Redesigning a minibinder for a cyanobacterial ester cyclase

The target is an ester cyclase from Cyanobacteriota, or possibly one domain of it.

Target sequence: MNPEDSKSILARLFDEVLTQDNQDLIDELYDESYEFIVPKLAGMTTNVVQGRENFKKRVTAFRNSFPDVVYSIDSFVSNGEIVATSFTFSGTHTNEFAGFPASNRRVDVTGIHFAQLQNGKIVKTWAGFTNIAEVLAA

Starting minibinder, 83 residues: MDIDVDGLTPEEAKEKLEEKADEYRKEHPDIKDVEVLSKEFESKDKDGKSRLNWAFFILANNRPLLSVAEDKDGNVNVTVFED

Predicted starting complex, target first:
Amino acid sequence: MNPEDSKSILARLFDEVLTQDNQDLIDELYDESYEFIVPKLAGMTTNVVQGRENFKKRVTAFRNSFPDVVYSIDSFVSNGEIVATSFTFSGTHTNEFAGFPASNRRVDVTGIHFAQLQNGKIVKTWAGFTNIAEVLAA
Amino acid sequence: MDIDVDGLTPEEAKEKLEEKADEYRKEHPDIKDVEVLSKEFESKDKDGKSRLNWAFFILANNRPLLSVAEDKDGNVNVTVFED
Repeated sequence: MNPEDSKSILARLFDEVLTQDNQDLIDELYDESYEFIVPKLAGMTTNVVQGRENFKKRVTAFRNSFPDVVYSIDSFVSNGEIVATSFTFSGTHTNEFAGFPASNRRVDVTGIHFAQLQNGKIVKTWAGFTNIAEVLAA
Repeated sequence: MDIDVDGLTPEEAKEKLEEKADEYRKEHPDIKDVEVLSKEFESKDKDGKSRLNWAFFILANNRPLLSVAEDKDGNVNVTVFED
């Protein structure tokens, strides 16, 4: 897959799926057997979300915690199969997330997102929020 | 896997990641596809001024091991994906 196609797919996932909550696009952009992998943080049970349908539930759960979330892409690099994205999300922390009780504060959280693309679909993601524990504990 | 990039220029940080990738290749000779990806990109700070940012990633068989990236504010963040 050329870099412009993979950039377009990643832009749609951050803008349309995650920011605009357009979950119908999950069926278009993601493979049925998609895996979502989050690195284990101190004090958390690590998460591997198996399957596109379970990923929809994870997206819904995230929006319950940050209902006004907006994602922006800060940087982007690809080797043709893996697309690495540095991103920022902004939102209000209104429900428990990652073991942190709702703070009701507006937060900016940075993160890293790796997407593996096959046949024009996202088949696997490794993602982490780089400063979320510090931001949510403050 | 761990890395200390405090105080390094982007060029120095890239060299350090290449060294980490070489160390990983030596420790895991059965893994043939170890790769460092790098990107410099322009972002805007809070005053609207352009700044040059960088990101580096180590992959093994297209699986991330480590990332080191500046955010839009210039903070350097290290993420470890290796179990």

Every structure and change in binding described here is a computed prediction, not a measurement.

Variant 1. N62S shortens a binder loop residue that hydrogen bonds to the target's N79 and E81 and rests against its I82. This substitution would probably compromise binding, so the starting design remains the parent, the best design so far. The variant has no reliable modelled position on the target. Serine may be too short to reach both partners of the asparagine amide.

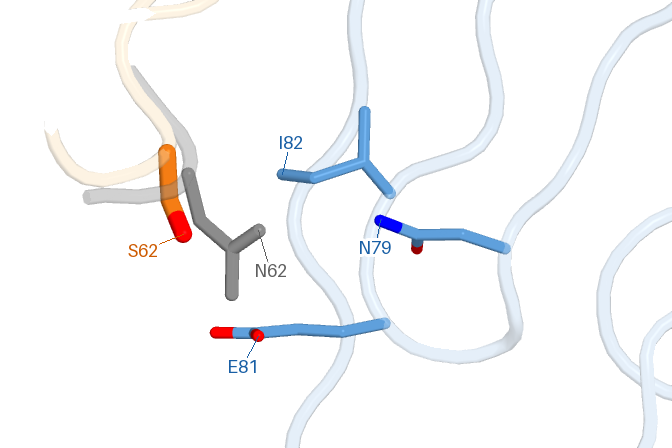
N62S beside target N79, E81 and I82, with the old side chain in gray, the new one in orange and target residues in blue. In every panel, a dashed line is a polar contact in that particular model; a bond that most other predictions lack is treated as absent in the text.

Variant 2. F41M/F57W/N62H combines a change in that loop with two in the binder's strands. F41, in the first strand, lies against target D74 and S75, while F57, in the second, covers target V77, A84 and F114. The predicted outcome is a less stable complex, and the parent stays. The new contacts are uncertain. Tryptophan could be too bulky, or histidine could miss the loop's hydrogen bonds.

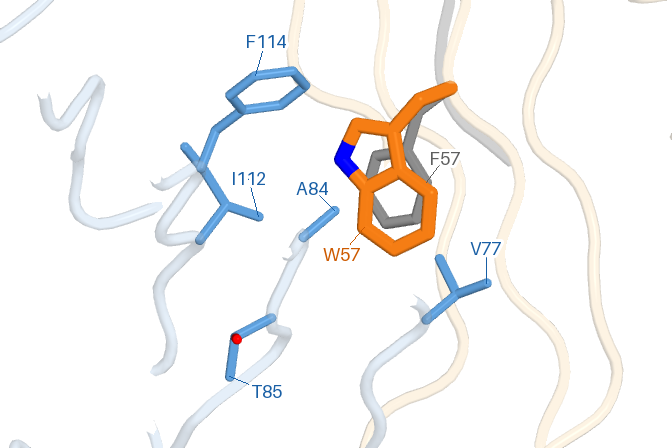
F57W with target V77, A84, I112 and F114.

Variant 3. L37F/A55K alters the binder's L37, which sits against target V77 and N79, and A55, which just grazes target S75. Predicted affinity falls below the parent's, and no dependable binding arrangement emerges. Both side chains grow and one gains a charge, so crowding and the cost of burying lysine are both plausible causes.

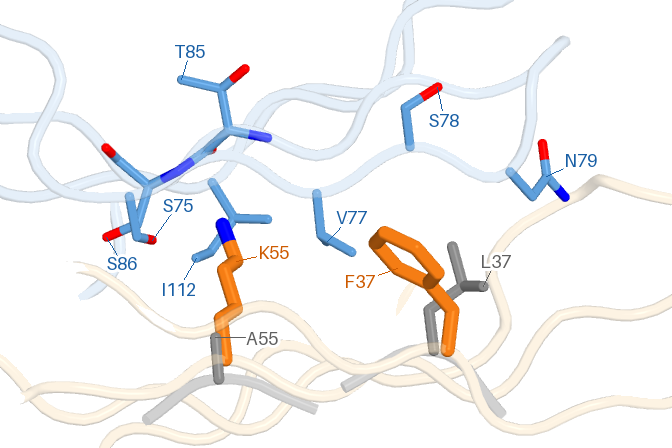
L37F/A55K laid onto the parent's pose, near target S75, V77 and N79.

Variant 4. N77D changes a residue in the binder's fourth strand that touches and hydrogen bonds to target T130. The prediction classes it as affinity-reducing and leaves the binder's placement in doubt. Aspartate has nearly the same shape as asparagine, which suggests that the trouble lies in its negative charge or its inability to donate a hydrogen bond.

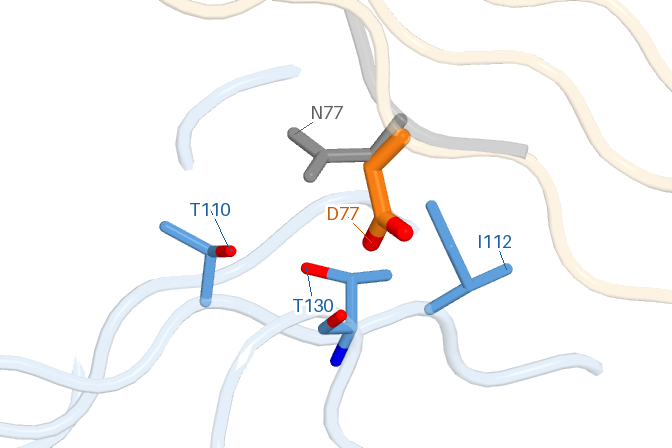
N77D laid onto the parent's pose, near target T110, I112 and T130.

Variant 5. F57M/L59F/P64M replaces three binder residues gathered around target F114. F57 also meets the target's V77 and A84, L59 its I82, and P64 its W126. Binding would probably suffer with these substitutions, and the model cannot place the variant with confidence. All three replacements are hydrophobic, so this patch seems to depend on shape as well as on nonpolar chemistry.

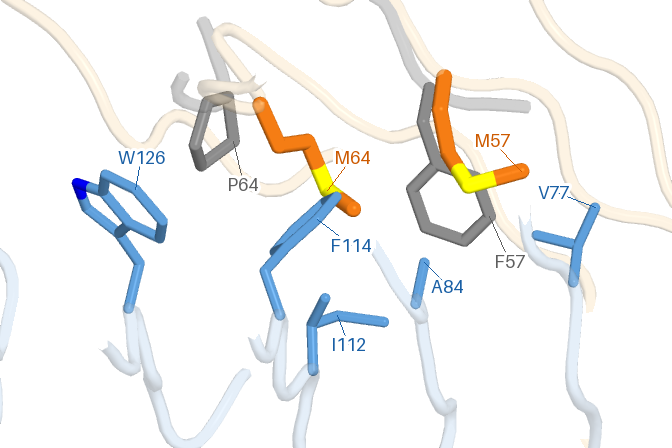
F57M and P64M laid onto the parent's pose, with target V77, A84, F114 and W126.

Variant 6. N62H/R63M/N77M changes three polar binder residues: N62, bonded to target N79 and E81; R63, lying against target W126; and N77, bonded to target T130. The combination is predicted to destabilize the complex, and its contacts cannot be read reliably. Histidine presents its donor and acceptor differently from asparagine, which may disrupt the loop's bonds, though either methionine could also contribute.

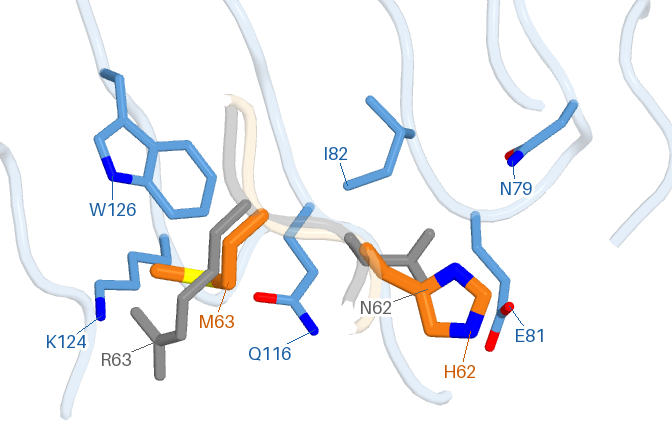
N62H and R63M with target N79, E81, I82 and W126.

Variant 7. L37F/F57A/F81M alters the binder's L37 and F57, both touching target V77, along with F81, a fourth-strand residue nestled among target P39, I112, F114, W126 and A127. Computed affinity is lower than the parent's, with no convincing bound structure. Removing two aromatic rings probably leaves hydrophobic target surface uncovered, and a new ring at binder position 37 does not appear to compensate.

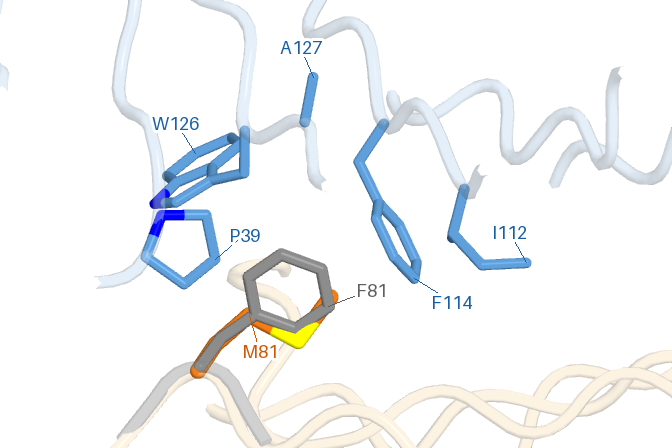
F81M laid onto the parent's pose, among target P39, I112, F114, W126 and A127.

Variant 8. P64L/T79V replaces the binder's P64, which rests on target F114 and W126, and T79, which only brushes target I112 and T130. The pair is predicted to be affinity-reducing, and where it would sit is unclear. Proline restricts the backbone and fits well against aromatic faces, so its loss is a reasonable suspect, although neither substitution is tested alone.

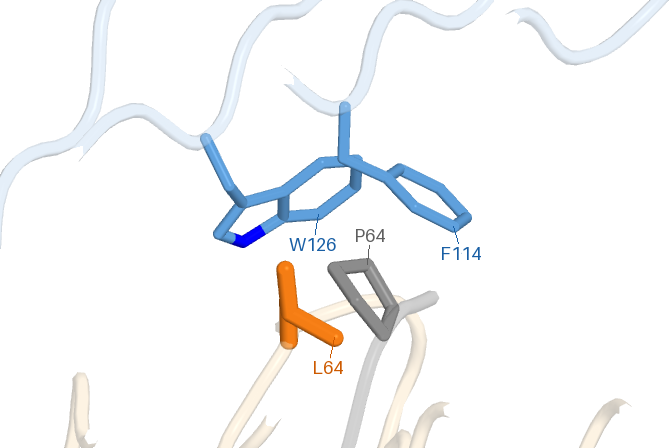
P64L with target F114 and W126.

Variant 9. R63V/V80L/F81R changes the binder's R63, against target W126; V80, in light contact with target P39; and F81, in the hydrophobic patch around target F114. These substitutions would probably weaken binding, so the starting design is still the parent. There are no trustworthy new contacts to inspect, but putting a charged arginine among nonpolar side chains is likely to be costly.

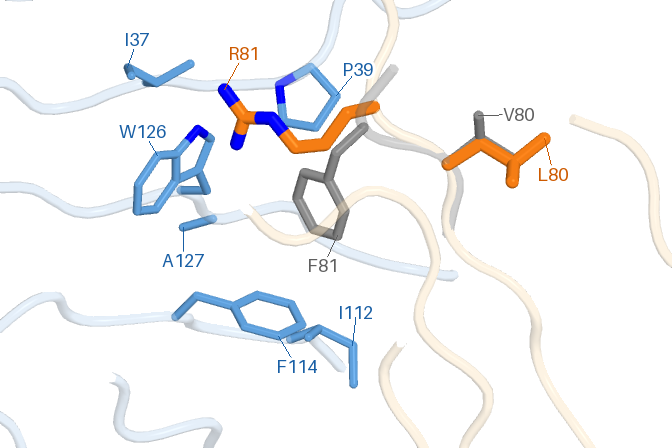
F81R and V80L laid onto the parent's pose, near target P39, I112, F114 and W126.

Variant 10. L37A trims the binder leucine that leans on target V77 and N79. The expected result is a less stable complex, and the binding position becomes uncertain. With only one residue changed, the inference is fairly direct: alanine's methyl group probably cannot cover the surface that leucine reaches.

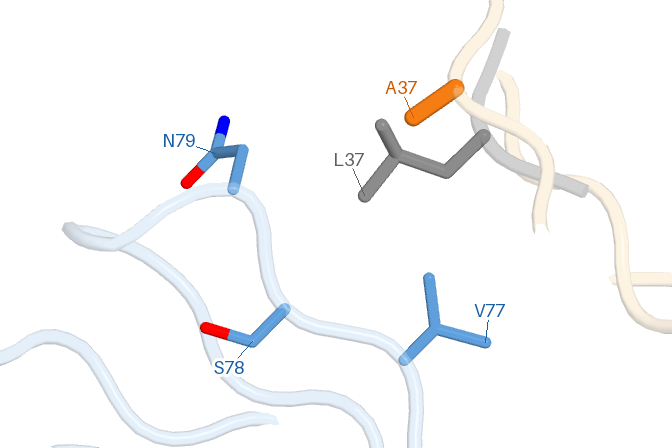
L37A with target V77, S78 and N79.

Variant 11. F57Y/A69N adds a hydroxyl to the binder ring over target V77, A84 and F114, and replaces a third-strand alanine that skims target I112. Predicted affinity improves greatly, and this variant becomes the parent. Y57 keeps the ring's contacts and adds target I112, while N69 only grazes target I112 and T130. The binder's N77 loses its hydrogen bond to target T130, so that bond appears dispensable here. Broader packing by tyrosine may explain the gain, but the two substitutions cannot be judged separately.

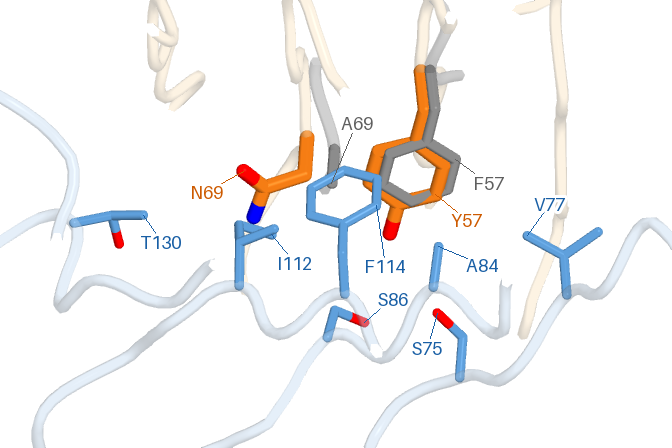
F57Y/A69N with target V77, A84, I112, F114 and T130.

Variant 12. K44F/T79V changes the binder's K44, which has no consistent target contact, and T79, which in this parent lightly touches target P39 and T130. The prediction is roughly affinity-neutral, so neither substitution is carried forward from this variant. F44 also finds no steady partner, while V79 settles against target I112. An extra hydrophobic contact does not necessarily make a better design.

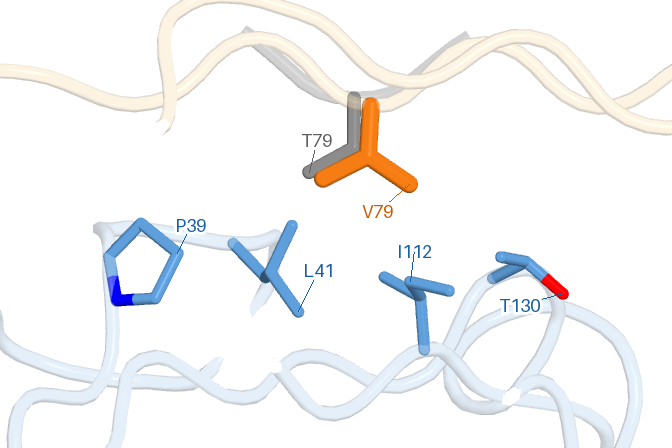
T79V with target P39, L41, I112 and T130.

Variant 13. K39V/N77Q/T79V joins the same threonine replacement to changes at the binder's K39, which lies against target V77, and N77, which lies against target T130. Binding would probably improve, and all three substitutions enter the parent. V39 contacts both S75 and V77 of the target, Q77 stays on its T130, and V79 meets its I112. The binder's R63 also no longer sits close to the like-charged target K124. Valine suits strands and nonpolar neighbors, so better packing and less repulsion may both help, though no single substitution can take the credit.

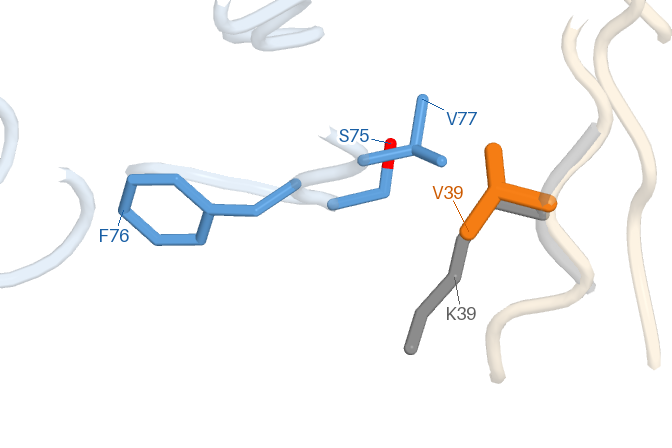
K39V with target S75, F76 and V77.

Variant 14. V39L/N62K/P64M alters the binder's V39, on target S75 and V77; N62, bonded to target N79 and E81; and P64, on target F114 and W126. The complex is predicted to be strongly destabilized, and the parent stays. The binder shifts: L39 now meets target V77, N79 and I82, M64 keeps proline's partners, and K62 merely brushes target K124 and W126. Binder E35 and L37 lose their hold on target N79, and binder F41 leaves target D74. New contacts form, including binder A55 with target F114 and binder K72 with target D74, but they seem a poor trade for the lost hydrogen bonds around target N79.

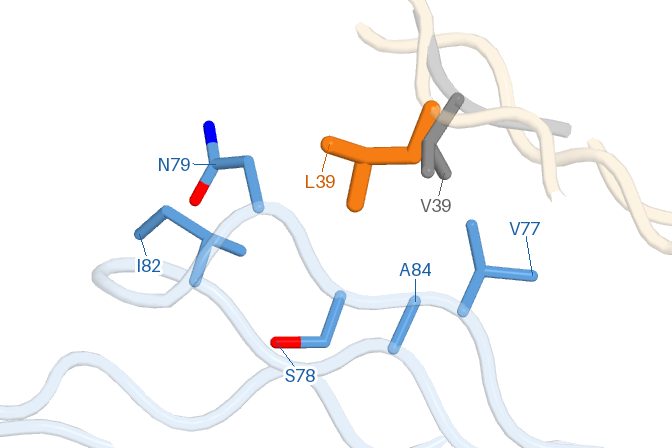
V39L near target V77, N79 and I82, with the parent laid onto the variant's pose.

Variant 15. S38E/N62A/V79P replaces the binder's S38, in glancing contact with target V77; N62, bonded to target N79 and E81; and V79, against target I112. Modelled affinity drops far below the parent's, with no clear binding position. Alanine cannot make the loop's side-chain hydrogen bonds, and proline lacks the backbone NH that helps strands pair. Either could be responsible, as could the added charge.

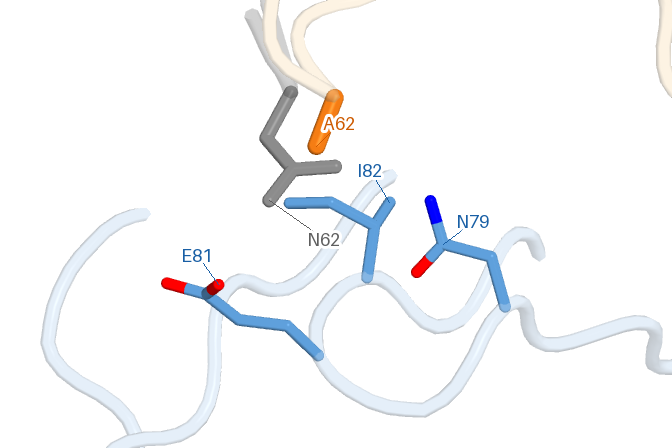
N62A laid onto the parent's pose, beside target N79, E81 and I82.

Variant 16. S38N/V39L/F81L changes the binder's S38 and V39, both beside target V77, and F81, which in this parent contacts target I112, F114 and W126. The prediction is strongly affinity-reducing, and the new contacts remain unresolved. Leucine may be unable to replace the broad, flat ring at binder position 81. V39L also appears in variant 14, but always in company, so its share is unknown.

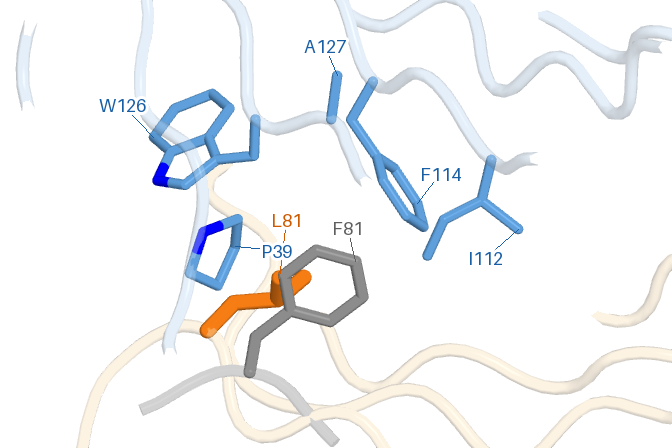
F81L with target P39, I112, F114 and W126.

Variant 17. E35Q/F41I/N62Q alters both binder residues that hydrogen bond to target N79, along with the ring that lies over target D74 and S75. Binding would probably be severely compromised, and the model finds no dependable placement. The glutamines look conservative, but one removes a charge and the other extends an amide by one carbon, either of which could upset those bonds. Losing the ring may matter too.

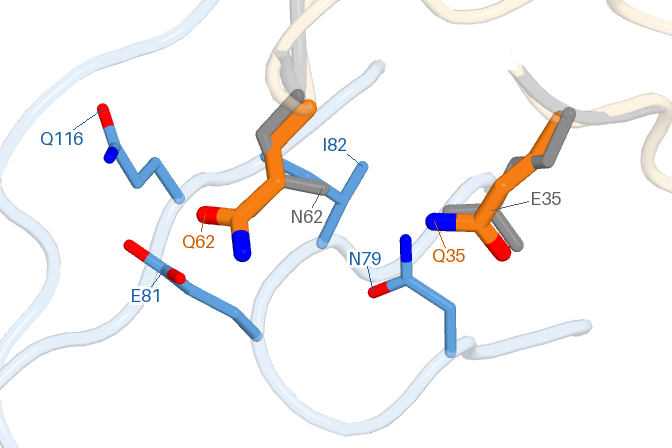
N62Q and E35Q laid onto the parent's pose, near target N79, E81 and I82.

Variant 18. E70I replaces a glutamate in the binder's third strand that makes no lasting contact with the target. It is predicted to stabilize the complex, and the variant becomes the parent. I70 has no steady target partner either, so the contacts do not explain the gain. Isoleucine favors strands and might steady the binder's own sheet.

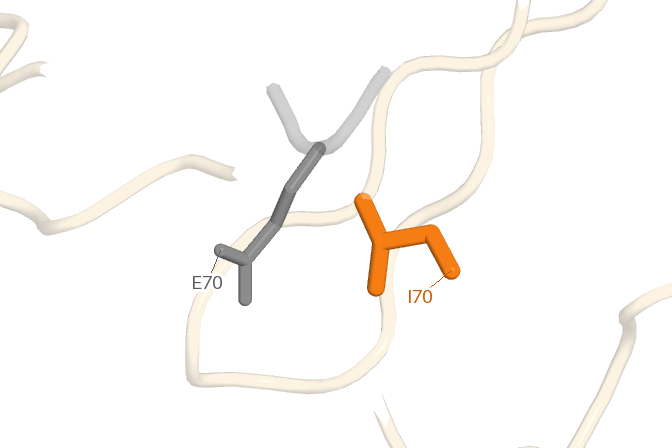
E70I on the binder, with no target residue close enough to be drawn.

Variant 19. Y57R replaces the binder tyrosine that spans target V77, A84, I112 and F114. Predicted affinity is sharply diminished, so the parent keeps its tyrosine. R57 still touches target A84 and F114 but no longer packs against the other two, and binder V39 loses target S75. Both R57 and N69 of the binder gain hydrogen bonds to target S86. These apparently cannot repay the lost aromatic packing and the cost of a charge in a hydrophobic patch.

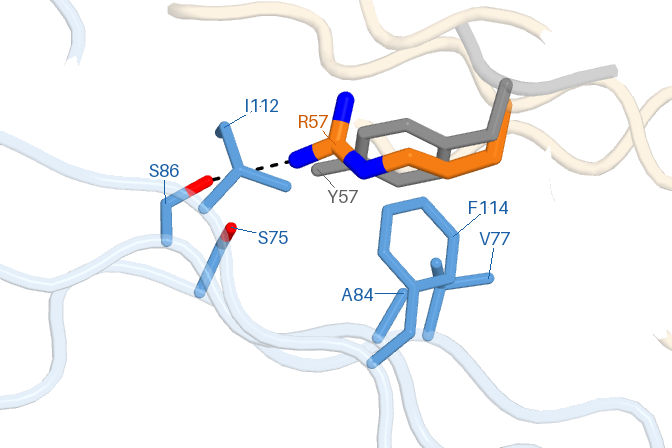
Y57R with target V77, A84, S86, I112 and F114.

The best design overall is variant 18, which carries K39V/F57Y/A69N/E70I/N77Q/T79V. It is predicted to bind far better than the starting design, and its interface is modelled with confidence.

Final sequence: MDIDVDGLTPEEAKEKLEEKADEYRKEHPDIKDVEVLSVEFESKDKDGKSRLNWAFYILANNRPLLSVNIDKDGNVQVVVFED

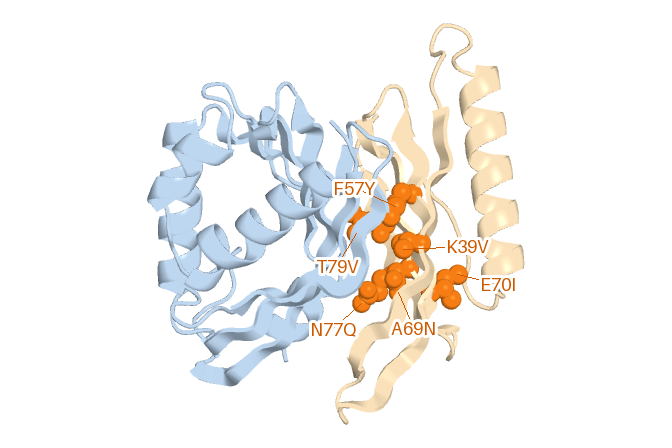
The whole final complex, with the target in pale blue, the binder in pale orange and the side chains that differ from the start as orange spheres.

The predictions favor a binder whose strands cover the target's hydrophobic V77, I82, A84, I112, F114 and W126 with closely fitting side chains. On the binder, that means tyrosine at 57 and phenylalanine at 81, supported by L59, R63, P64, S67 and V79. Along the first strand, L37, V39 and F41 cover the target's D74, S75, V77 and N79. Of these positions, only 37 and 57 are tested alone, so the other preferences are more tentative.

Around that core, the predictions favor well-placed polar groups. The binder's N62 bonds to target N79 and E81, helped at N79 by binder E35, and every variant that replaces this asparagine fares worse. A neutral amide suits binder position 77, opposite target T130, and isoleucine is preferred to glutamate at binder position 70 even without a steady target contact. The changes to avoid on the binder are shortening L37 or N62, placing arginine at 57 or aspartate at 77, and, on the evidence of combined substitutions, giving up P64 or F81.